# Antibody Fv variants against a fungal DUF1748 protein

The target was a small DUF1748-domain-containing protein from fungi. Its site was a helical surface on which aromatic side chains lay among charged ones.

Target sequence: MLGKVAHIGFDVILLSGFLAGVKRSTGITPNLESIENKDVKYYSQKYLDLGERAFDWSVAYLGSSEYFTRK

Starting Fv: VH: QITLKESGPTLVKPTQTLTLTCTVSGFPLAFYAFHWIRQPPGKALEWLGVIEIRGSTNYNAAFMSRLTITKDNSKNQVVLTMNNMDPVDTATYYCARELLFLGYAGYWGQGTLVTVSS VL: DIQMTQSPSSLSASVGDRVTITCKASQDIYFDLAWYQQKPGKAPKLLIYDATTRFTGVPDRFSGSGYGTDFTFTISSLQPEDIATYFCQQVFSDQPTFGQGTKLEIK

A model of the two together, with the target as the first chain:
């Protein structure tokens, strides 16, 4: 149970970060403006925001590592 | 220990530009967003702006023409520049580190009082 | 801008009393609300974030509740060191705003 929850939680965070990467490289992002239910729109935006933050933190961390380089 | 400290001039003349430096220690500046918040004497707190991890900024619409926030990760400094100061801008100015990624001001500097007068 | 209105503007209570402060948002902010404590001459200190979550090191007597537009901050048993002004803040919008504050005094 706990292991499955942690795995699902990690995958959910990875997907949000992936979507942030897709947005930054292509401009393609989920169309939240077409969502009529304001609650669904709110929580969807929160999820995408999580991905943006995770992405920014990852870039800061990897950018400080000697094992990675900028091309 | 997480520490933020605001420094800069305490007296500024009207029309001059204010520059305040927030120096941080105990954590790497590059991983966090930072806010500037001010409080006129005896009044409510007023949010001025934020600089995000990647260096993008968002400013209070009432001040955006006069504000610039920058950061230098190598110096552990966040800098507020505010143009065209007026006596109504007299306030204590705070820098704060955002709590995780949540938008709240989790850790505050001690604040610095800036008086604007002739 | 989202206006945050606190009630009361000031109050006086005795040690051991239950103290309640309210904060009303001019529009739905979901749970994107914080409570801060500011003692005289000091910087504000975060107490509660996401409407109900106590920040690290905050005593159990401090709690928050609410969702949407109406929020409540409670001190379950007032202590002498709780003399301060308390502020709410919304971070729902990209223009965060603070309430005007509630000054708490101990009788």
């Amino acid at each position: 149970m706990l292991g499955k929850v942690a795995h699902i939680g990690f995958d959910v965070i990875l997907l949000s970060g992936f979507l942030a990467g897709v947005k930054r490289s292509t401009g393609i992002t989920p169309n939240l403006e077409s969502i009529e239910n304001k609650d669904v729109k709110y929580y969807s935006q929160k999820y995408l925001d999580l991905g943006e933050r995770a992405f920014d933190w990852s870039v800061a961390y990897l950018g400080s590592s000697e094992y990675f380089t900028r091309k | 220990q997480i520490t933020l400290k605001e420094s800069g001039p305490t007296l500024v003349k009207p029309t001059q530009t204010l520059t305040l430096t927030c120096t941080v220690s105990g954590f790497p500046l590059a991983f966090y967003a930072f806010h500037w918040i001010r409080q006129p004497p005896g009044k409510a707190l007023e949010w001025l702006g934020v600089i995000e991890i990647r260096g993008s900024t968002n400013y209070n619409a009432a001040f955006m023409s006069r504000l610039t926030i920058t950061k230098d990760n190598s110096k552990n400094q966040v800098v507020l520049t505010m143009n065209n100061m007026d006596p109504v801008d007299t306030a204590t100015y705070y820098c704060a580190r955002e709590l995780l990624f949540l938008g709240y001001a989790g850790y505050w500097g001690q604040g610095t009082l800036v008086t604007v007068s002739s | 801008d989202i206006q945050m209105t606190q009630s009361p503007s000031s109050l006086s209570a005795s040690v051991g009393d239950r103290v309640t402060i309210t904060c009303k948002a001019s529009q739905d902010i979901y749970f994107d609300l914080a409570w801060y404590q500011q003692k005289p001459g000091k910087a504000p200190k975060l107490l509660i974030y996401d409407a109900t979550t106590r920040f690290t090191g905050v005593p159990d007597r401090f709690s928050g509740s609410g969702y949407g537009t109406d929020f409540t901050f409670t001190i379950s048993s007032l202590q002498p060191e709780d003399i301060a002004t308390y502020f709410c803040q919304q971070v729902f919008s990209d223009q965060p705003t603070f309430g005007q504050g509630t000054k708490l005094e101990i009788k």

Everything said here about structures and binding was computed, and none of it was measured. Numbering runs sequentially along each chain, and binder positions are labelled VH or VL.

In the starting model, VL covered target Lys38, Asp39, Tyr42, Tyr43 and Lys46, mostly through CDR-L1. The VH loops faced target Arg53, Asp56, Trp57, Ala60 and Tyr61. Each round altered the best design so far, the incumbent, and was compared with it.

## CDR-H2 and the middle of CDR-L1

In round 1, VH Ile53→Thr ranked about the same as the start and was not kept. This CDR-H2 isoleucine had rested against target Asp56, and threonine hydrogen-bonded to that same residue. Giving the aspartate a polar partner brought no evident advantage.

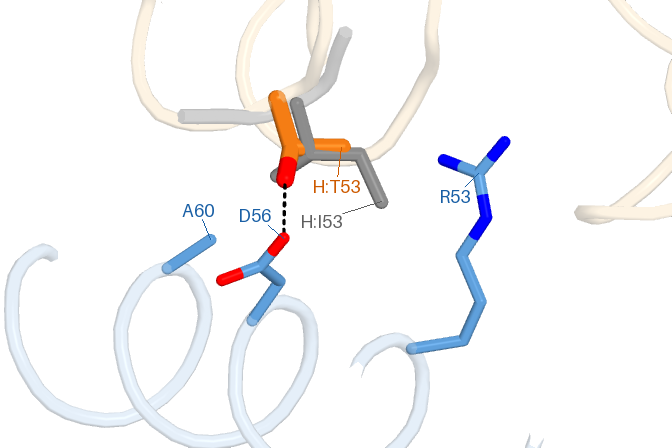
VH Ile53→Thr beside target Arg53, Asp56 and Ala60, with the old side chain in gray, the new one in orange and target residues in blue. In every panel, a dashed line is a polar contact in that particular model; the text goes by what most predictions agree on, which may be fewer bonds.

Round 2 made VL Tyr30→Arg, a far poorer predicted binder. The CDR-L1 tyrosine had packed against target Asp39 and Tyr42 while hydrogen-bonding to Asp39 and the backbone of Lys38. The variant could not be placed reliably, so its contacts were unknown. A flexible cation may have been a poor substitute for a flat ring, even with an aspartate nearby.

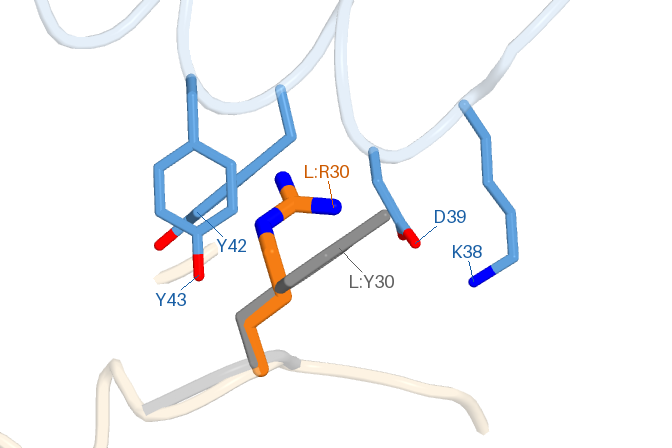
VL Tyr30→Arg, laid onto the earlier pose, with target Lys38, Asp39, Tyr42 and Tyr43.

VL Asp32→Met, in round 3, ranked far lower, and the start remained the incumbent. The aspartate had formed a salt bridge with target Lys46, besides touching and hydrogen-bonding to target Tyr42. No dependable binding geometry emerged with methionine, plausibly because it could reproduce neither polar interaction.

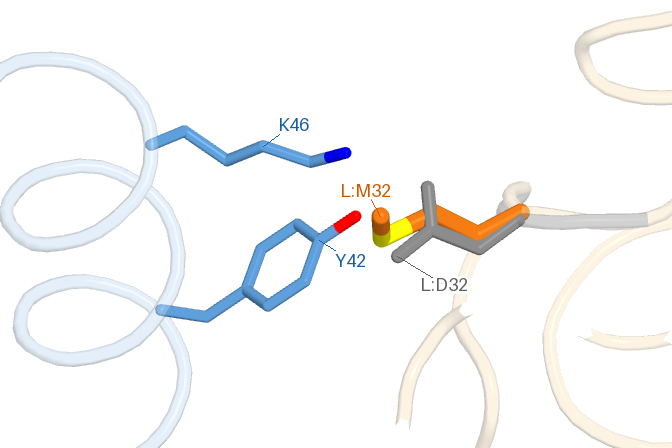
VL Asp32→Met, superimposed on the earlier pose, with target Tyr42 and Lys46.

## CDR-H1 and the CDR-L1 rings

Round 4 introduced VH Ala30→Lys, which was predicted to stabilize the complex and became the incumbent. In CDR-H1, alanine had only grazed target Ala60, whereas the longer lysine reached target Ser64 and formed a hydrogen bond. That reach may have helped, although the salt bridge from VH Arg54 to target Asp56 disappeared in the same model.

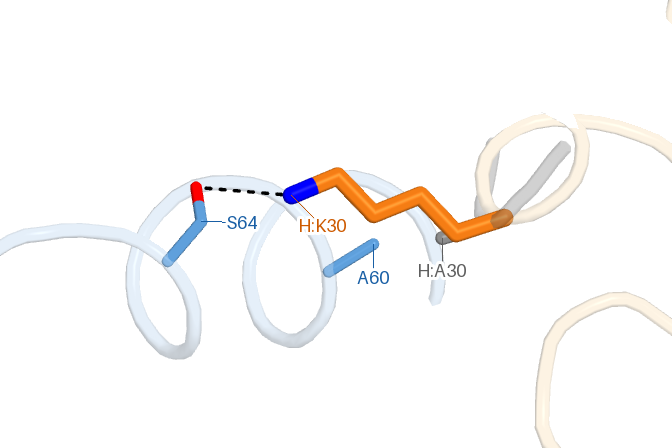
VH Ala30→Lys with target Ala60 and Ser64.

In round 5, VL Tyr30→Phe left the ranking essentially unchanged, and tyrosine stayed. Removing the hydroxyl cost both hydrogen bonds, but the ring lay against target Lys38 and Tyr42. Nearby, framework VL Tyr67 gained a hydrogen bond to target Asp39, and VL Phe31 lost its packing with target Tyr43. The ring appeared to matter more than the hydroxyl.

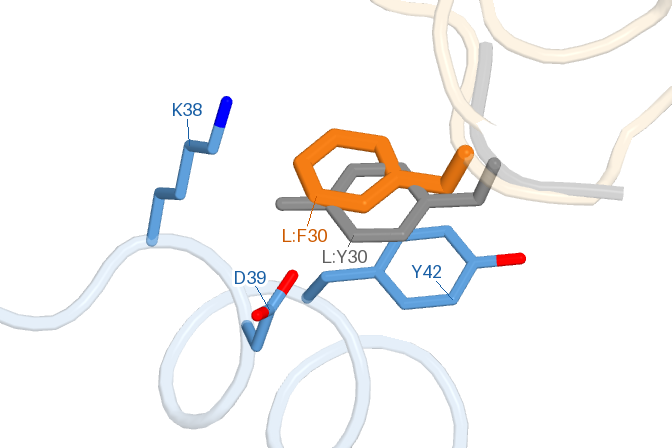
VL Tyr30→Phe with target Lys38, Asp39 and Tyr42.

The round 6 substitution, VL Phe31→Leu, gave a poorer predicted binder and was dropped. Phenylalanine had lain against target Tyr43 and Lys46, while leucine only brushed Tyr42 and Tyr43. Among other shifts, target Asp39 lost its hydrogen bond with VL Tyr30 and gained one with VL Tyr67. The branched side chain may have fitted awkwardly and unsettled its neighbours.

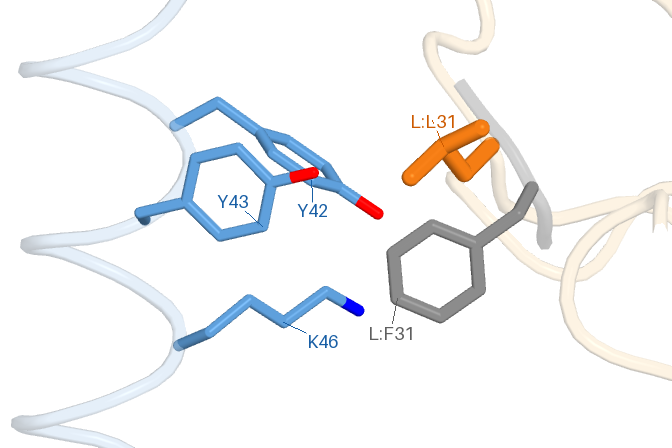
VL Phe31→Leu with target Tyr42, Tyr43 and Lys46.

## Around target Asp56 and Asp39

Round 7 tested VH Arg54→Leu, which ranked level with the incumbent and was not adopted. The CDR-H2 arginine had touched target Asp56 while holding its positive charge near target Arg24. Leucine removed that pairing of like charges and packed against target Asp56, Val59 and Ala60. Elsewhere, VL Tyr30 lost its hydrogen bond to target Asp39, which may have offset any local gain.

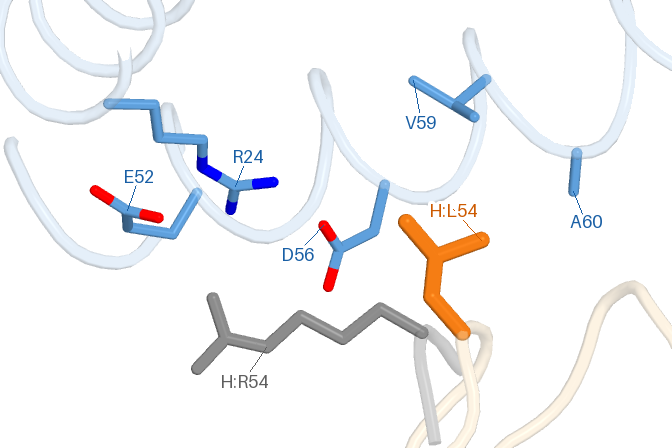
VH Arg54→Leu with target Arg24, Asp56, Val59 and Ala60.

With VL Tyr30→Asn in round 8, the design ranked far lower and was discarded. Its position on the target was too uncertain to read contacts from. Asparagine can form hydrogen bonds but lacks the broad face that tyrosine had set against target Tyr42, so this again suggested a need for the ring.

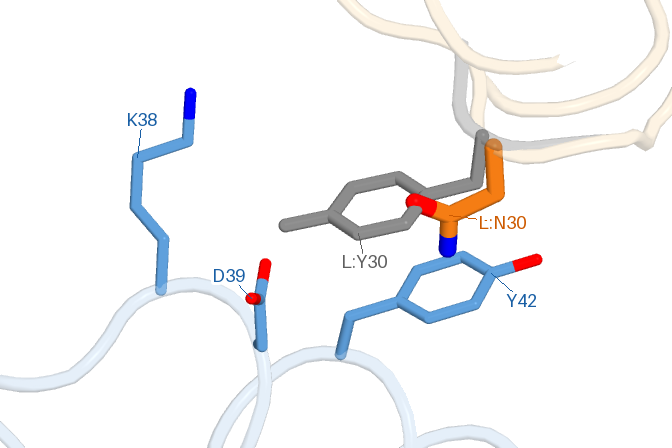
VL Tyr30→Asn, overlaid on the earlier pose, with target Lys38, Asp39 and Tyr42.

## CDR-H3 and the edge of CDR-L1

In round 9, VH Gly103→Pro produced a better predicted binder and was carried forward with VH Lys30. The CDR-H3 glycine had made no consistent contact, whereas proline packed against target Arg53. VH Phe101 also gained contact with target Ala54, and VH Arg54 with target Val59. Proline adds nonpolar surface and restricts the backbone, and either effect could have helped to seat the loop.

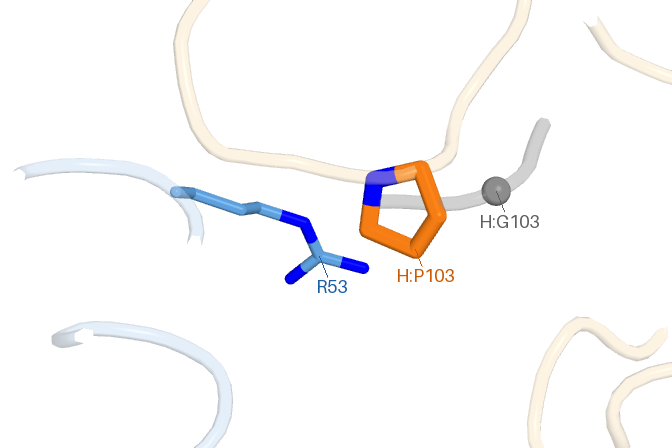
VH Gly103→Pro with target Arg53.

VL Asp28→Trp made no appreciable difference to the ranking in round 10, so the incumbent stood. Aspartate had formed a salt bridge with target Lys38 but also sat near the negative charge of target Asp39. Tryptophan found no lasting contact. The lost attraction and the relieved repulsion may have roughly cancelled.

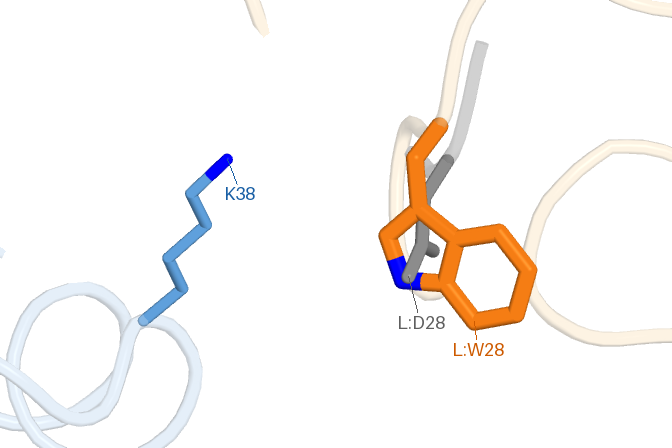
VL Asp28→Trp with target Lys38.

## CDR-H1 and CDR-H2 along the target helix

Round 11 combined VH Phe31→Gly with VH Arg54→Lys, and the pair ranked about even with the incumbent, which stayed. Phenylalanine had covered target Trp57, Ala60 and Tyr61, but glycine scarcely reached the two aromatics. Lysine kept the contact with target Asp56, lost that with Val59 and remained close to the positive Arg24. VH Phe101 lost a backbone hydrogen bond to target Arg53. Meanwhile VH Lys30 settled against target Ala60, Tyr61 and Ser64, perhaps making up for some of the missing surface.

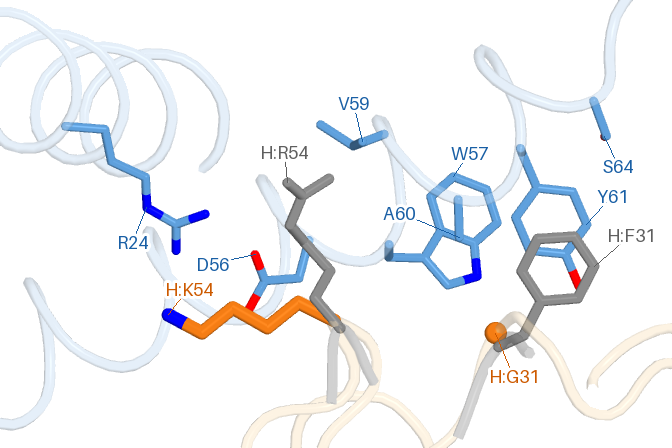
VH Phe31→Gly and VH Arg54→Lys with target Arg24, Asp56, Trp57, Ala60 and Tyr61.

Round 12 paired VH Phe31→Gly with VH Arg54→Leu, giving a comparable predicted binder that was not retained. Glycine again only skimmed target Trp57 and Tyr61, and the same backbone hydrogen bond was lost. Leucine lay against target Asp56, Val59 and Ala60. In both pairings, the VH Phe31 ring seemed less important than its contacts had suggested.

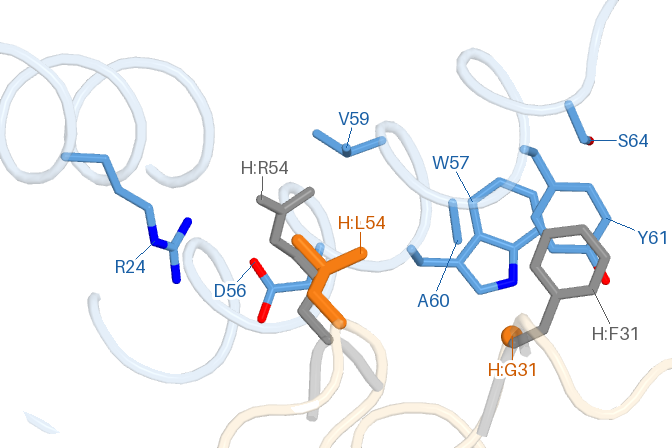
VH Phe31→Gly and VH Arg54→Leu with target Asp56, Trp57, Val59, Ala60 and Tyr61.

In round 13, VH Ala33→Asn together with VH Arg54→Leu ranked higher, and both entered the incumbent. The CDR-H1 alanine had had no persistent contact, and asparagine lightly touched target Arg53. Leucine preserved the packing against target Asp56 and Val59 without placing a positive charge near Arg24. However, target Arg53 lost its backbone hydrogen bond with VH Phe101 and its packing with VH Pro103, and VH Glu52 came close to the like-charged target Asp56.

These contacts did not clearly explain the gain. Leucine alone had been neutral in an earlier incumbent and asparagine was never tested alone, so the credit belonged to the pair.

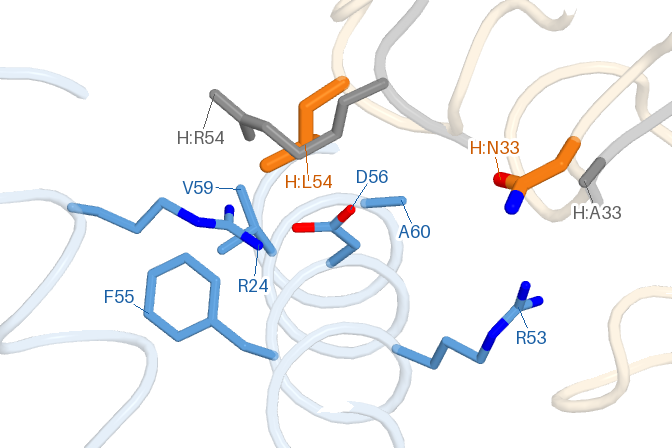
VH Ala33→Asn and VH Arg54→Leu with target Arg24, Arg53, Asp56 and Val59.

VH Lys30→Gln, in round 14, was predicted to leave the complex about as stable as before, and lysine was kept. Glutamine gave up the hydrogen bond to target Ser64 and made only glancing contact with Ala60 and Ser64. That bond was therefore probably not the whole explanation for round 4, and a longer polar side chain may have been enough.

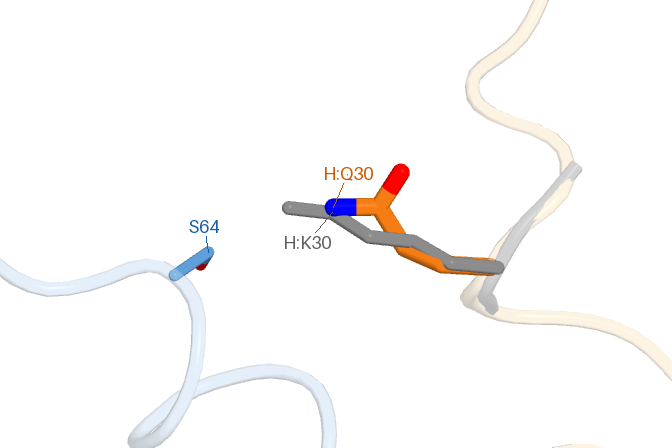
VH Lys30→Gln with target Ser64.

## The CDR3 loops and the patch around target Tyr42

Round 15 made VL Gln95→Asn, which ranked alongside the incumbent without replacing it. Neither amide engaged the target steadily from this CDR-L3 position, so shortening the side chain presumably had little to disturb.

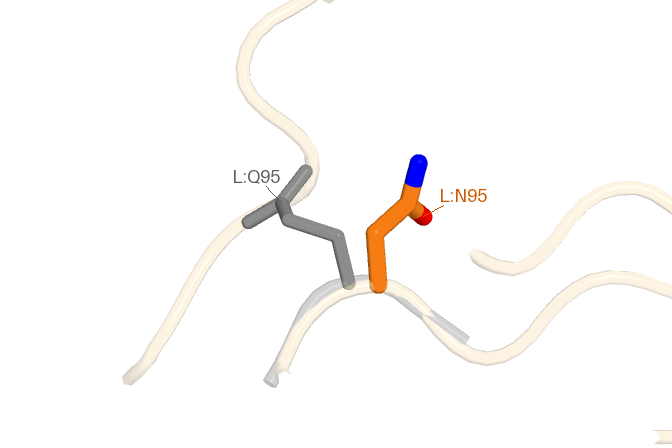
VL Gln95→Asn, with no target residue near enough to be drawn.

In round 16, VH Phe101→Glu and VL Asp32→Gln were together predicted to destabilize the complex greatly, and neither was kept. The CDR-H3 phenylalanine had packed against target Arg53, Ala54 and Trp57, and the aspartate had bridged target Tyr42 and Lys46. The variant had no trustworthy placement. Charging a nonpolar contact and neutralizing a salt bridge could each have done harm, but their shares could not be separated.

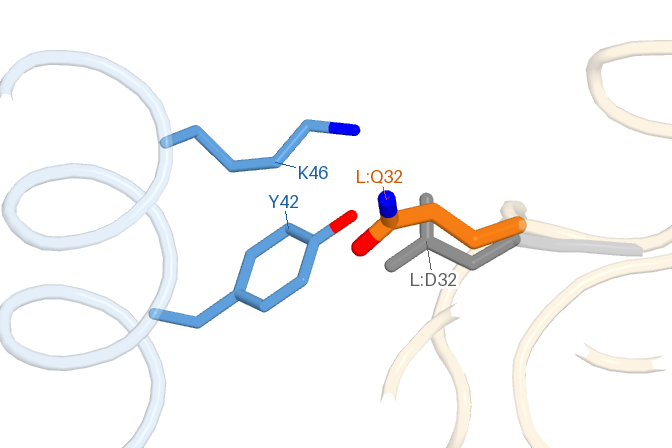
VL Asp32→Gln, with the variant laid onto the earlier pose, beside target Tyr42 and Lys46.

VL Phe31→Gly gave a similarly ranked design in round 17, and the incumbent stood. The ring had rested on target Tyr42 and Tyr43, whereas glycine hardly met Tyr42. Since the entire side chain could go, the setback in round 6 more likely reflected leucine's shape, or that earlier incumbent, than a general need for an aromatic here.

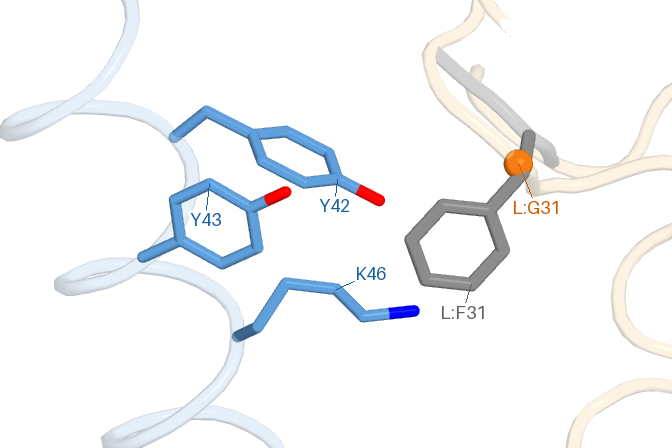
VL Phe31→Gly with target Tyr42, Tyr43 and Lys46.

Round 18 tested VL Tyr30→Leu, a far poorer predicted binder that was set aside. Leucine still touched target Tyr42 but lost tyrosine's contacts with Lys38 and Asp39. VL Asp32 also lost its hydrogen bond and packing with target Tyr42. Hydrophobicity alone appeared insufficient, and a flat ring may have helped to hold the neighbouring contacts in place.

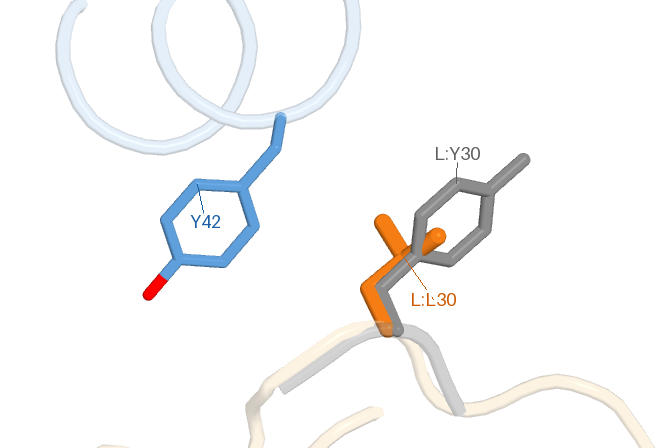
VL Tyr30→Leu, with the old binder laid onto the new pose, beside target Tyr42.

## The whole interface

The best design overall came from round 13 and carried VH Ala30→Lys, VH Ala33→Asn, VH Arg54→Leu and VH Gly103→Pro, with VL unchanged. It ranked far higher than the start, and its interface was predicted with moderate confidence.

Final Fv: VH: QITLKESGPTLVKPTQTLTLTCTVSGFPLKFYNFHWIRQPPGKALEWLGVIEILGSTNYNAAFMSRLTITKDNSKNQVVLTMNNMDPVDTATYYCARELLFLPYAGYWGQGTLVTVSS VL: DIQMTQSPSSLSASVGDRVTITCKASQDIYFDLAWYQQKPGKAPKLLIYDATTRFTGVPDRFSGSGYGTDFTFTISSLQPEDIATYFCQQVFSDQPTFGQGTKLEIK

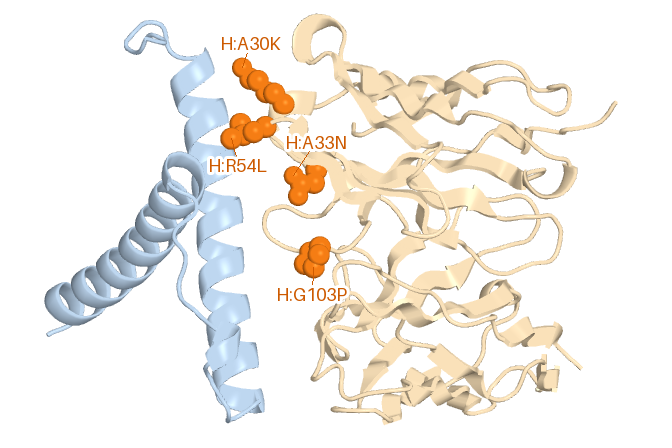
The whole final complex, with the target in pale blue, the binder in pale orange and the side chains that differ from the start as orange spheres.

The predictions most clearly favored two features around target Tyr42. One was an aromatic ring at VL 30, where tyrosine and phenylalanine served about equally. The other was aspartate at VL 32, able to hydrogen-bond to that target tyrosine and pair with target Lys46.

On the VH side, they favored lysine or glutamine at 30, proline at 103, and asparagine at 33 combined with leucine at 54. In the final model, VH Phe101 covered target Arg53, Ala54 and Trp57, and VH Glu98 formed a salt bridge with target Arg53, though neither was tested alone. VH 31, VH 53, VL 28 and VL 95 tolerated the replacements tried, in the case of VH 31 only alongside a second substitution.

The predictions argued against arginine, asparagine or leucine at VL 30, methionine at VL 32, and leucine at VL 31, even though glycine was tolerated there. They also disfavored giving up the VH Phe101 ring and the VL Asp32 charge together.